Researcher: How does a small helical protein grip a surface that mixes greasy side chains with charges and exposed backbone? The target is (S)-2-hydroxypropylphosphonic acid epoxidase from Gammaproteobacteria, and the binder has 66 residues.

Target: MDVRTLAVGKAHLEALLATRKMTLEHLQDVRHDATQVYFDGLEHLQNVAQYLAIPLSEFFVGQTQSDLDDGVKIARRNGGFKREEIRGGVHYYTYEHLVTTNQDPGLMALRLDLHSDDEQPLRLNGGHGSREIVYVTRGAVRVRWVGDNDELKEDVLNEGDSIFILPNVPHSFTNHVGGAKSEIIAINYG

Starting binder: MDEDDKNKTDYEKLQDRLDKKLLQTGKEFLEKYGDDKYSELNELLSKIVDEWLSDFIKEQAEKPWN

Predicted structure:
């Protein structure tokens, strides 16, 4: 019985099923107790993963040690990782990382202080392999990005405005008002 | 045209590689040690996922995001 059994945390599996609006009862060929769900080997688990359209690796995420306190993790301002972004000698950003968790490795959220404006050379990033939403918390921000046919596009975002950016779209954020220090939150996911 | 496949995220790409790694590792493990070691296989696969995701998080922290 237990010779060919792979176990997955019951709460974790239920969370995965909920993303597909399903419950454990929709998996009629699995056994479970109060804390675990048991699969008849790796092939059984892979078939379930394919049925749910969920990567096999998701079943193993966080199975070692959760970094959450009963489903919650708090990060304090100035307690997180910070770094400076210098581009061609120009100070562009101070990044501060927001909370991260080993329960959602694809999520990376950042607070940025913006240090560059139109008096400095424009330096776009090369794009990145995540989806991104940016929200302006303070000041006015000039966003630039590369559109279709390598056209440079731009607009001004005011406090409370937001922008969505697809993976691999080059972009940058600068202060719209010279000498100002605007702030944005950038949430990368996917 | 399937534009979304062309815009697969770095995490989604990692998951593809990780799924292949888990399946190959599982196949090799079971061929070598047999069916009565599934607890050890469960630990091994969980460790691989944890290590690869930890490395991914570390790499992502150093990117020029904006």
């Amino acid at each position: 019985m237990d010779v060919r059994t792979l176990a997955v945390g019951k709460a974790h599996l239920e969370a995965l099923l909920a993303t597909r609006k399903m419950t454990l009862e929709h998996l009629q060929d699995v056994r479970h107790d109060a804390t675990q769900v048991y699969f008849d080997g790796l092939e059984h688990l892979q078939n379930v993963a394919q049925y749910l359209a969920i990567p096999l690796s998701e079943f193993f995420v966080g199975q070692t040690q959760s970094d959450l306190d009963d489903g919650v993790k708090i990060a304090r301002r100035n307690g997180g990782f910070k770094r400076e972004e210098i581009r061609g000698g120009v100070h562009y950003y101070t990044y501060e990382h927001l909370v991260t968790t080993n329960q959602d490795p694809g999520l990376m959220a950042l607070r940025l202080d913006l240090h560059s404006d139109d008096e400095q050379p424009l330096r776009l990033n090369g794009g990145h392999g995540s989806r991104e939403i940016v929200y302006v918390t303070r000041g006015a921000v000039r966003v630039r990005w590369v559109g279709d046919n390598d056209e440079l596009k731009e607009d001004v975002l005011n406090e409370g405005d937001s922008i969505f950016i697809l993976p691999n779209v080059p972009h940058s954020f600068t202060n719209h008002v010279g000498g100002a220090k605007s702030e944005i939150i950038a949430i990368n996911y996917g | 045209m399937d534009e979304d496949d062309k815009n697969k995220t770095d995490y989604e790409k990692l998951q593809d590689r990780l799924d292949k790694k888990l399946l190959q590792t599982g196949k090799e493990f079971l061929e070598k040690y047999g069916d009565d070691k599934y607890s050890e296989l469960n630990e091994l696969l969980s460790k691989i996922v944890d290590e690869w995701l930890s490395d991914f998080i570390k790499e992502q922290a150093e990117k020029p995001w904006n």

Modeller: All structures and binding effects here are computer predictions, not laboratory measurements. Each mutant is compared with the working design, the best so far, and only an improvement replaces it.

Researcher: Binder Leu23 touches the target's Leu42, Gln46 and Leu56, and binder Leu53 its Val61 and Pro105. L23I/L53F: keep or toss?

Modeller: Either; predicted binding is about the same. Ile23 retains only Gln46, while Phe53 keeps both partners. Both positions seem to tolerate another hydrophobic shape.

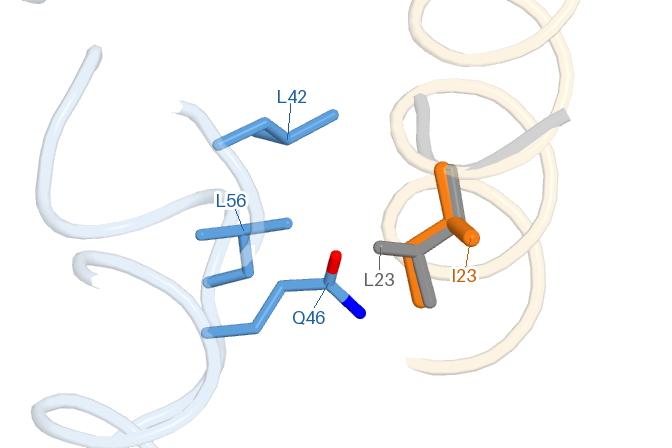
L23I beside target Leu42, Gln46 and Leu56, with the old side chain gray, the new orange and the target blue. Throughout, dashed lines are the polar contacts of just the one model drawn; a bond that most other predictions lack is treated as absent in the text.

Researcher: Binder Leu22 sits against target Leu56, Ser57 and Phe60, and binder Asp35 forms a salt bridge with target Arg4. Is L22E/D35Y a gain in affinity?

Modeller: No, predicted affinity falls sharply, and no reliable bound arrangement emerges. A carboxylate in that greasy patch is a plausible cause, but tyrosine may contribute.

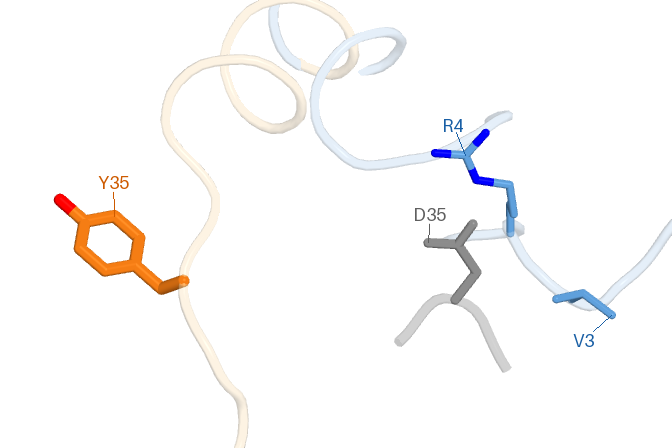
D35Y overlaid on the earlier pose, near target Val3 and Arg4.

Researcher: In the binder's third helix, Asn42 touches target Leu6 and hydrogen-bonds to the Ala7 backbone, while Ser46 grazes target Phe60, Gln63 and Thr64. Should N42Q/S46L leave binding intact or change it?

Modeller: Change it for the better, in the prediction, so this becomes the working design. Gln42 preserves asparagine's contacts, and Leu46 settles against the residues serine scarcely reached. Burying more nonpolar surface probably helps, though neither mutation is isolated.

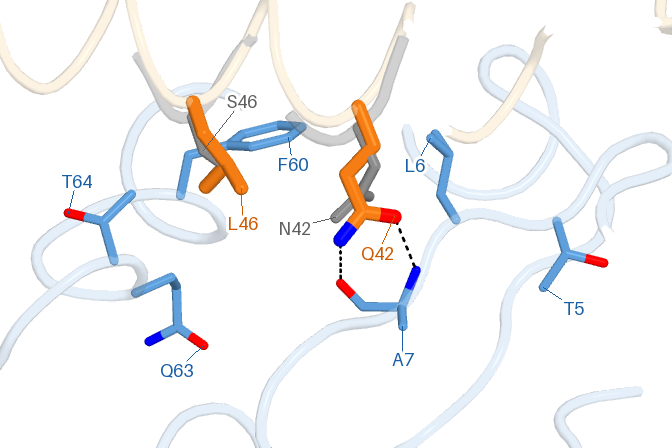
N42Q/S46L with target Leu6, Ala7, Phe60, Gln63 and Thr64.

Researcher: Binder Asp10 hydrogen-bonds to the target's Gly129 backbone, and binder Leu45 leans on its Phe60. Keep or toss D10E/L45K?

Modeller: Toss; modelled binding is far worse, with no dependable placement. Lysine may bring an unwelcome charge to Phe60, or the longer glutamate may fit poorly.

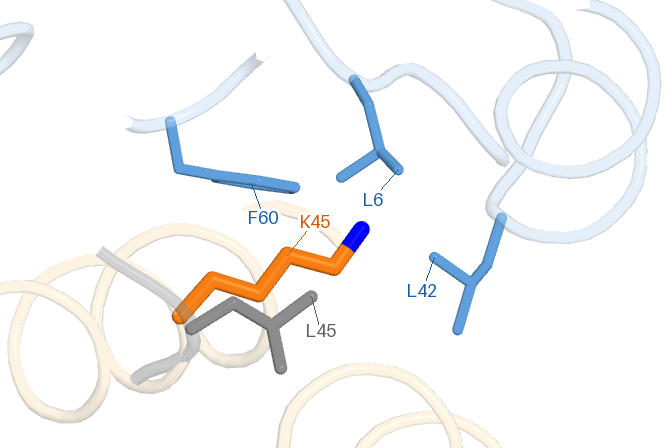
L45K overlaid on the earlier pose, near target Leu6, Leu42 and Phe60.

Researcher: Binder Leu22 lies on the patch around target Phe60, and binder Ser39 hydrogen-bonds to target Asp2. Does L22I/S39H gain affinity?

Modeller: No, computed affinity is essentially unchanged. Ile22 keeps leucine's partners and adds target Leu42, while His39 makes no lasting contact. Staying hydrophobic apparently suffices at 22.

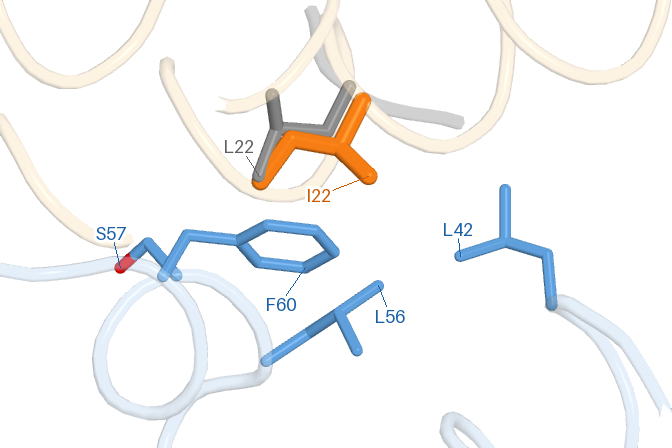
L22I among target Leu42, Leu56, Ser57 and Phe60.

Researcher: Binder Gln15 touches target Pro55 and hydrogen-bonds to Glu58. The binder's terminal Asn66 nestles among target Tyr93, Leu112 and Phe173, hydrogen-bonding to Glu132 and others. Will Q15N/N66R leave binding intact?

Modeller: Intact, as modelled. Asn15 keeps its partners and adds a hydrogen bond to target Ser57. Arg66 trades the whole network for target Asn125, suggesting the network is dispensable.

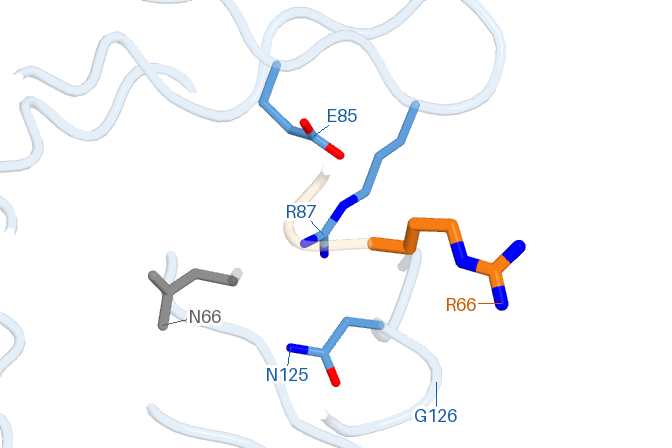
N66R near target Glu85, Arg87 and Asn125, with the old binder overlaid on the new pose.

Researcher: Binder Gln42 meets target Leu6 and the Ala7 backbone, and binder Glu62 brushes target Arg83. Q42F/E62L: keep or toss?

Modeller: Toss; predicted binding worsens. Phe42 touches target Leu6 and Phe60 but loses the hydrogen bond, and Leu62 meets target Phe81. Exposed backbone may need an amide partner, though Leu62 could share the blame.

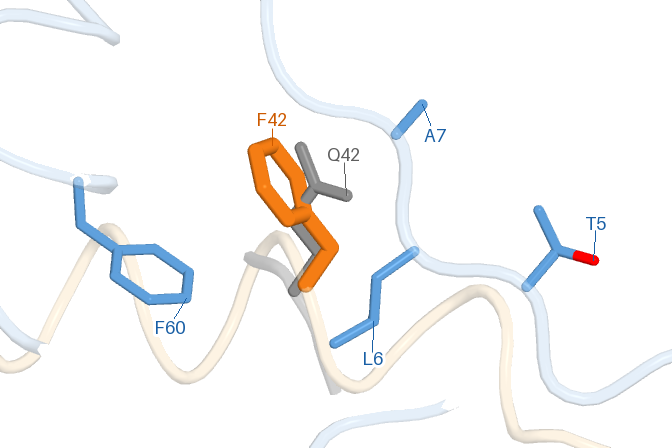
Q42F beside target Leu6, Ala7 and Phe60.

Researcher: Binder Tyr11 hydrogen-bonds to target Glu58 and rests on Pro105 and Gly106. Binder Ile57 also touches that proline. Does Y11P/I57K raise affinity?

Modeller: No, it greatly reduces predicted affinity. Pro11 keeps only Gly106, and Lys57 hydrogen-bonds to target Asn102 instead. Both leave Pro105, the Glu58 bond disappears, and proline may distort the second helix.

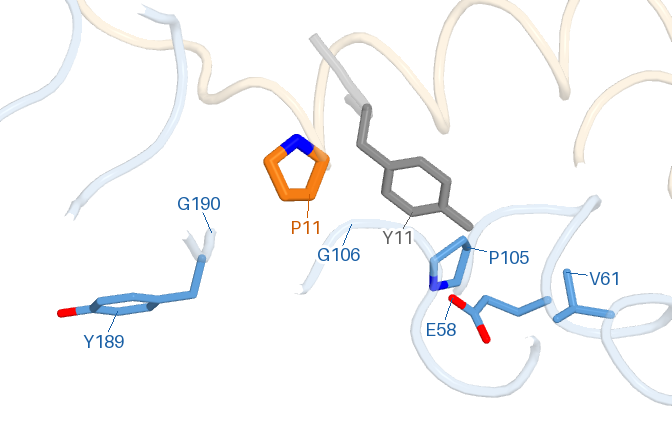
Y11P with target Glu58, Pro105 and Gly106.

Researcher: Binder Asp35 pairs with target Arg4, and binder Leu46 covers target Phe60, Gln63 and Thr64. Should I expect D35Y/L46V to change binding?

Modeller: Yes, for the worse, the model says. Tyr35 touches Arg4 without a salt bridge, and Val46 keeps the same neighbours. Valine may fill the space less well, or tyrosine may be too bulky.

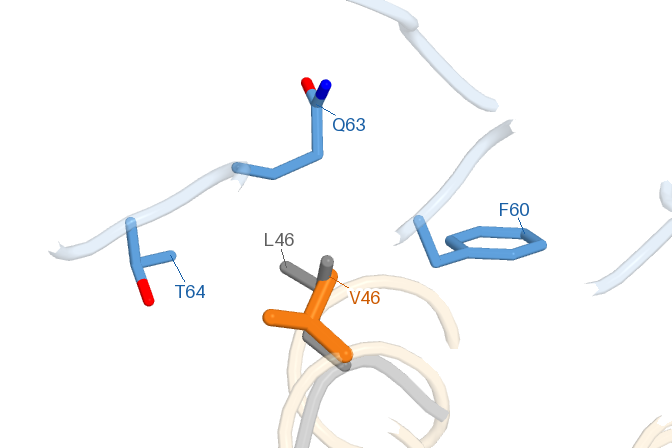
L46V against target Phe60, Gln63 and Thr64.

Researcher: In the binder's tail, Pro64 makes a backbone hydrogen bond to target Asn125. Trp65 makes several and lies against target Tyr95, Met108, Leu110, His128 and Asn188. Keep or toss P64G/W65P?

Modeller: Either; computed binding hardly moves. Gly64 only skims target Arg83, but Pro65 retains most of tryptophan's packing partners, so a large ring seems unnecessary.

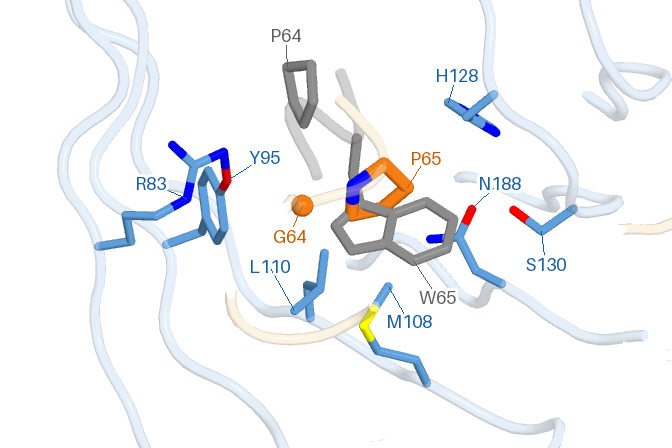
P64G/W65P near target Arg83, Tyr95, Met108, Leu110 and His128.

Researcher: Binder Tyr11 links target Glu58 with the Pro105 loop, and binder Leu18 touches target Ser57. Is Y11Q/L18H an affinity gain?

Modeller: No, expected affinity drops steeply. Neither new residue holds a consistent contact. Glutamine can hydrogen-bond, but perhaps lacks tyrosine's reach and flat face; losing Leu18 may also matter.

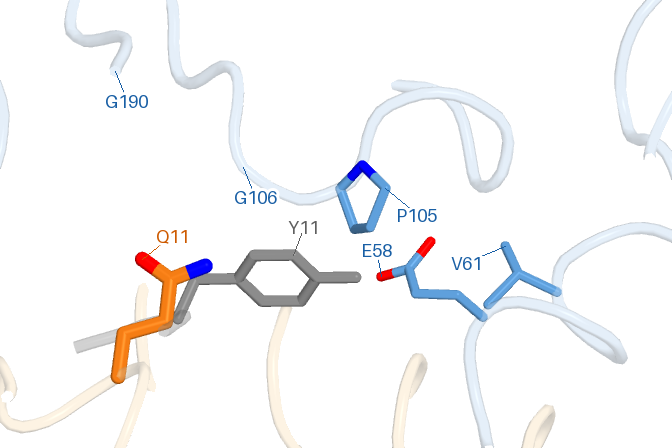
Y11Q near target Glu58, Pro105 and Gly106.

Researcher: Binder Leu53 touches target Val61 and Pro105, and binder Trp65 occupies the pocket at target Met108 and Leu110. Does L53T/W65Y leave binding intact or change it?

Modeller: It changes predicted binding for the better, and both mutations join the working design. Thr53 keeps only Pro105, which binder Phe56 now reaches too. Tyr65 retains the backbone hydrogen bonds but stops packing against target Tyr95. The contacts don't clearly explain the gain.

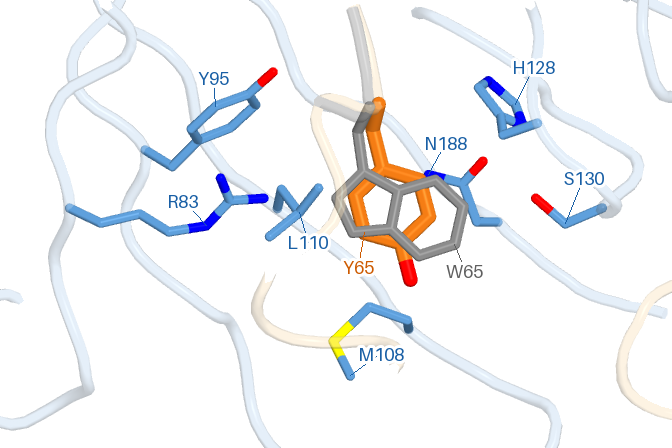
W65Y among target Tyr95, Met108, Leu110, His128 and Asn188.

Researcher: Binder Lys6, in the first helix, just reaches target Asn168, and binder Asp35 has its salt bridge to target Arg4. K6E/D35N: keep or toss?

Modeller: Either; modelled binding is comparable. Glu6 makes a backbone hydrogen bond to Asn168, and Asn35 touches Arg4 without pairing charges. That salt bridge looks optional.

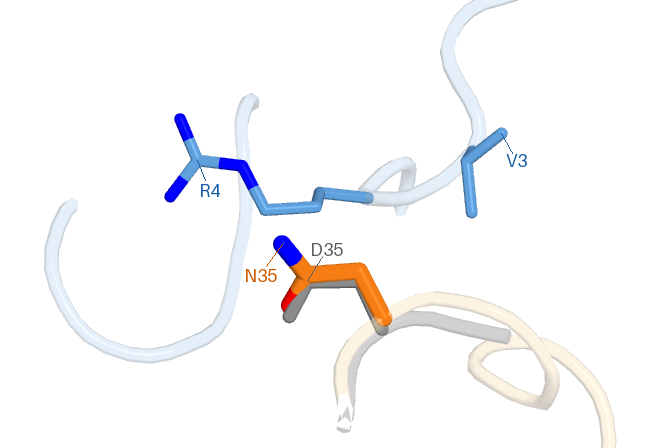
D35N beside target Val3 and Arg4.

Researcher: Binder Tyr65 sits by target Met108 and Leu110, and binder Asn66 hydrogen-bonds to target Arg87, Tyr93, Tyr95 and Glu132. Does Y65L/N66M gain affinity?

Modeller: No, predicted affinity stays about level. Leu65 still touches target Met108, Leu110 and Asn188, while Met66 makes only glancing contacts. Both lose their hydrogen bonds, which apparently contribute little.

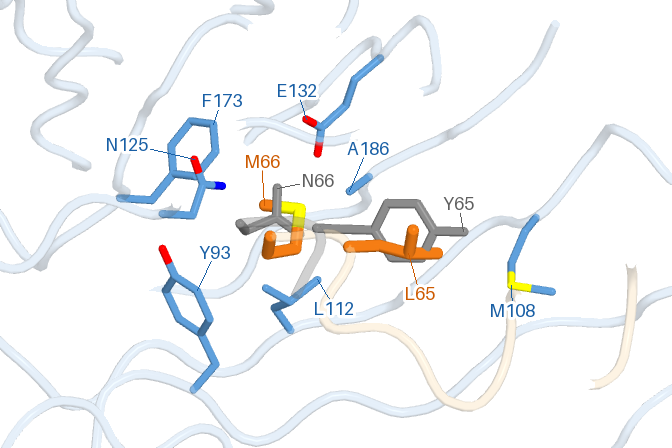
Y65L/N66M with target Tyr93, Met108, Leu112, Glu132 and Phe173.

Researcher: Binder Tyr11 offers a hydrogen bond to target Glu58, and binder Leu18 rests on target Ser57. Will Y11F/L18A leave binding intact?

Modeller: No, computed binding becomes far worse. Phe11 stays on target Pro105 and Gly106 but loses Glu58, and Ala18 hardly reaches Ser57. The missing hydroxyl is a likely cause, although Leu18's bulk goes too.

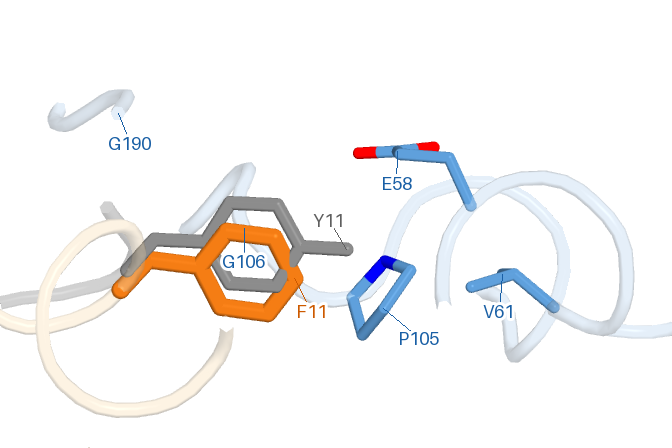
Y11F with target Glu58, Pro105 and Gly106.

Researcher: Binder Glu12 forms a salt bridge with target Arg131, and binder Leu45 contacts target Phe60. Keep or toss E12M/L45D?

Modeller: Toss; predicted binding worsens. Met12 loses the bridge and merely grazes target Gly190. Asp45 stays against Phe60, where shedding water from a charge is probably costly. Either could be responsible.

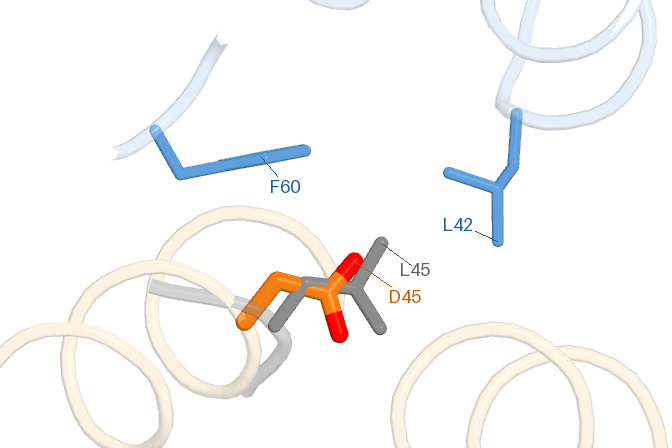
L45D beside target Leu42 and Phe60.

Researcher: Which design comes out best, and what does this target want?

Modeller: The one carrying N42Q/S46L/L53T/W65Y, confidently modelled and predicted to bind far better than the start.

Final binder: MDEDDKNKTDYEKLQDRLDKKLLQTGKEFLEKYGDDKYSELQELLLKIVDEWTSDFIKEQAEKPYN

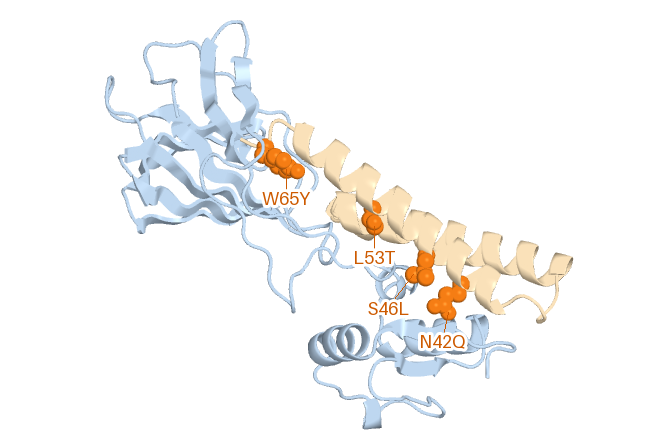
The final complex, target pale blue and binder pale orange, with side chains that differ from the start as orange spheres.

Modeller: Because mutations come in pairs, individual preferences are inferences. The predictions favor hydrophobic side chains at binder positions 22, 45 and 46, around target Phe60, with leucine or isoleucine at 22 and leucine at the others. They favor Tyr11 spanning target Glu58 and Pro105, Leu18 on target Ser57, an amide at 42 for the target's Ala7 backbone and, more tentatively, Glu12 opposite target Arg131. Thr53 with Tyr65 does best, although those positions and the tail's end accept varied side chains. Avoid charges beside Phe60, tyrosine at 35 and replacing Tyr11.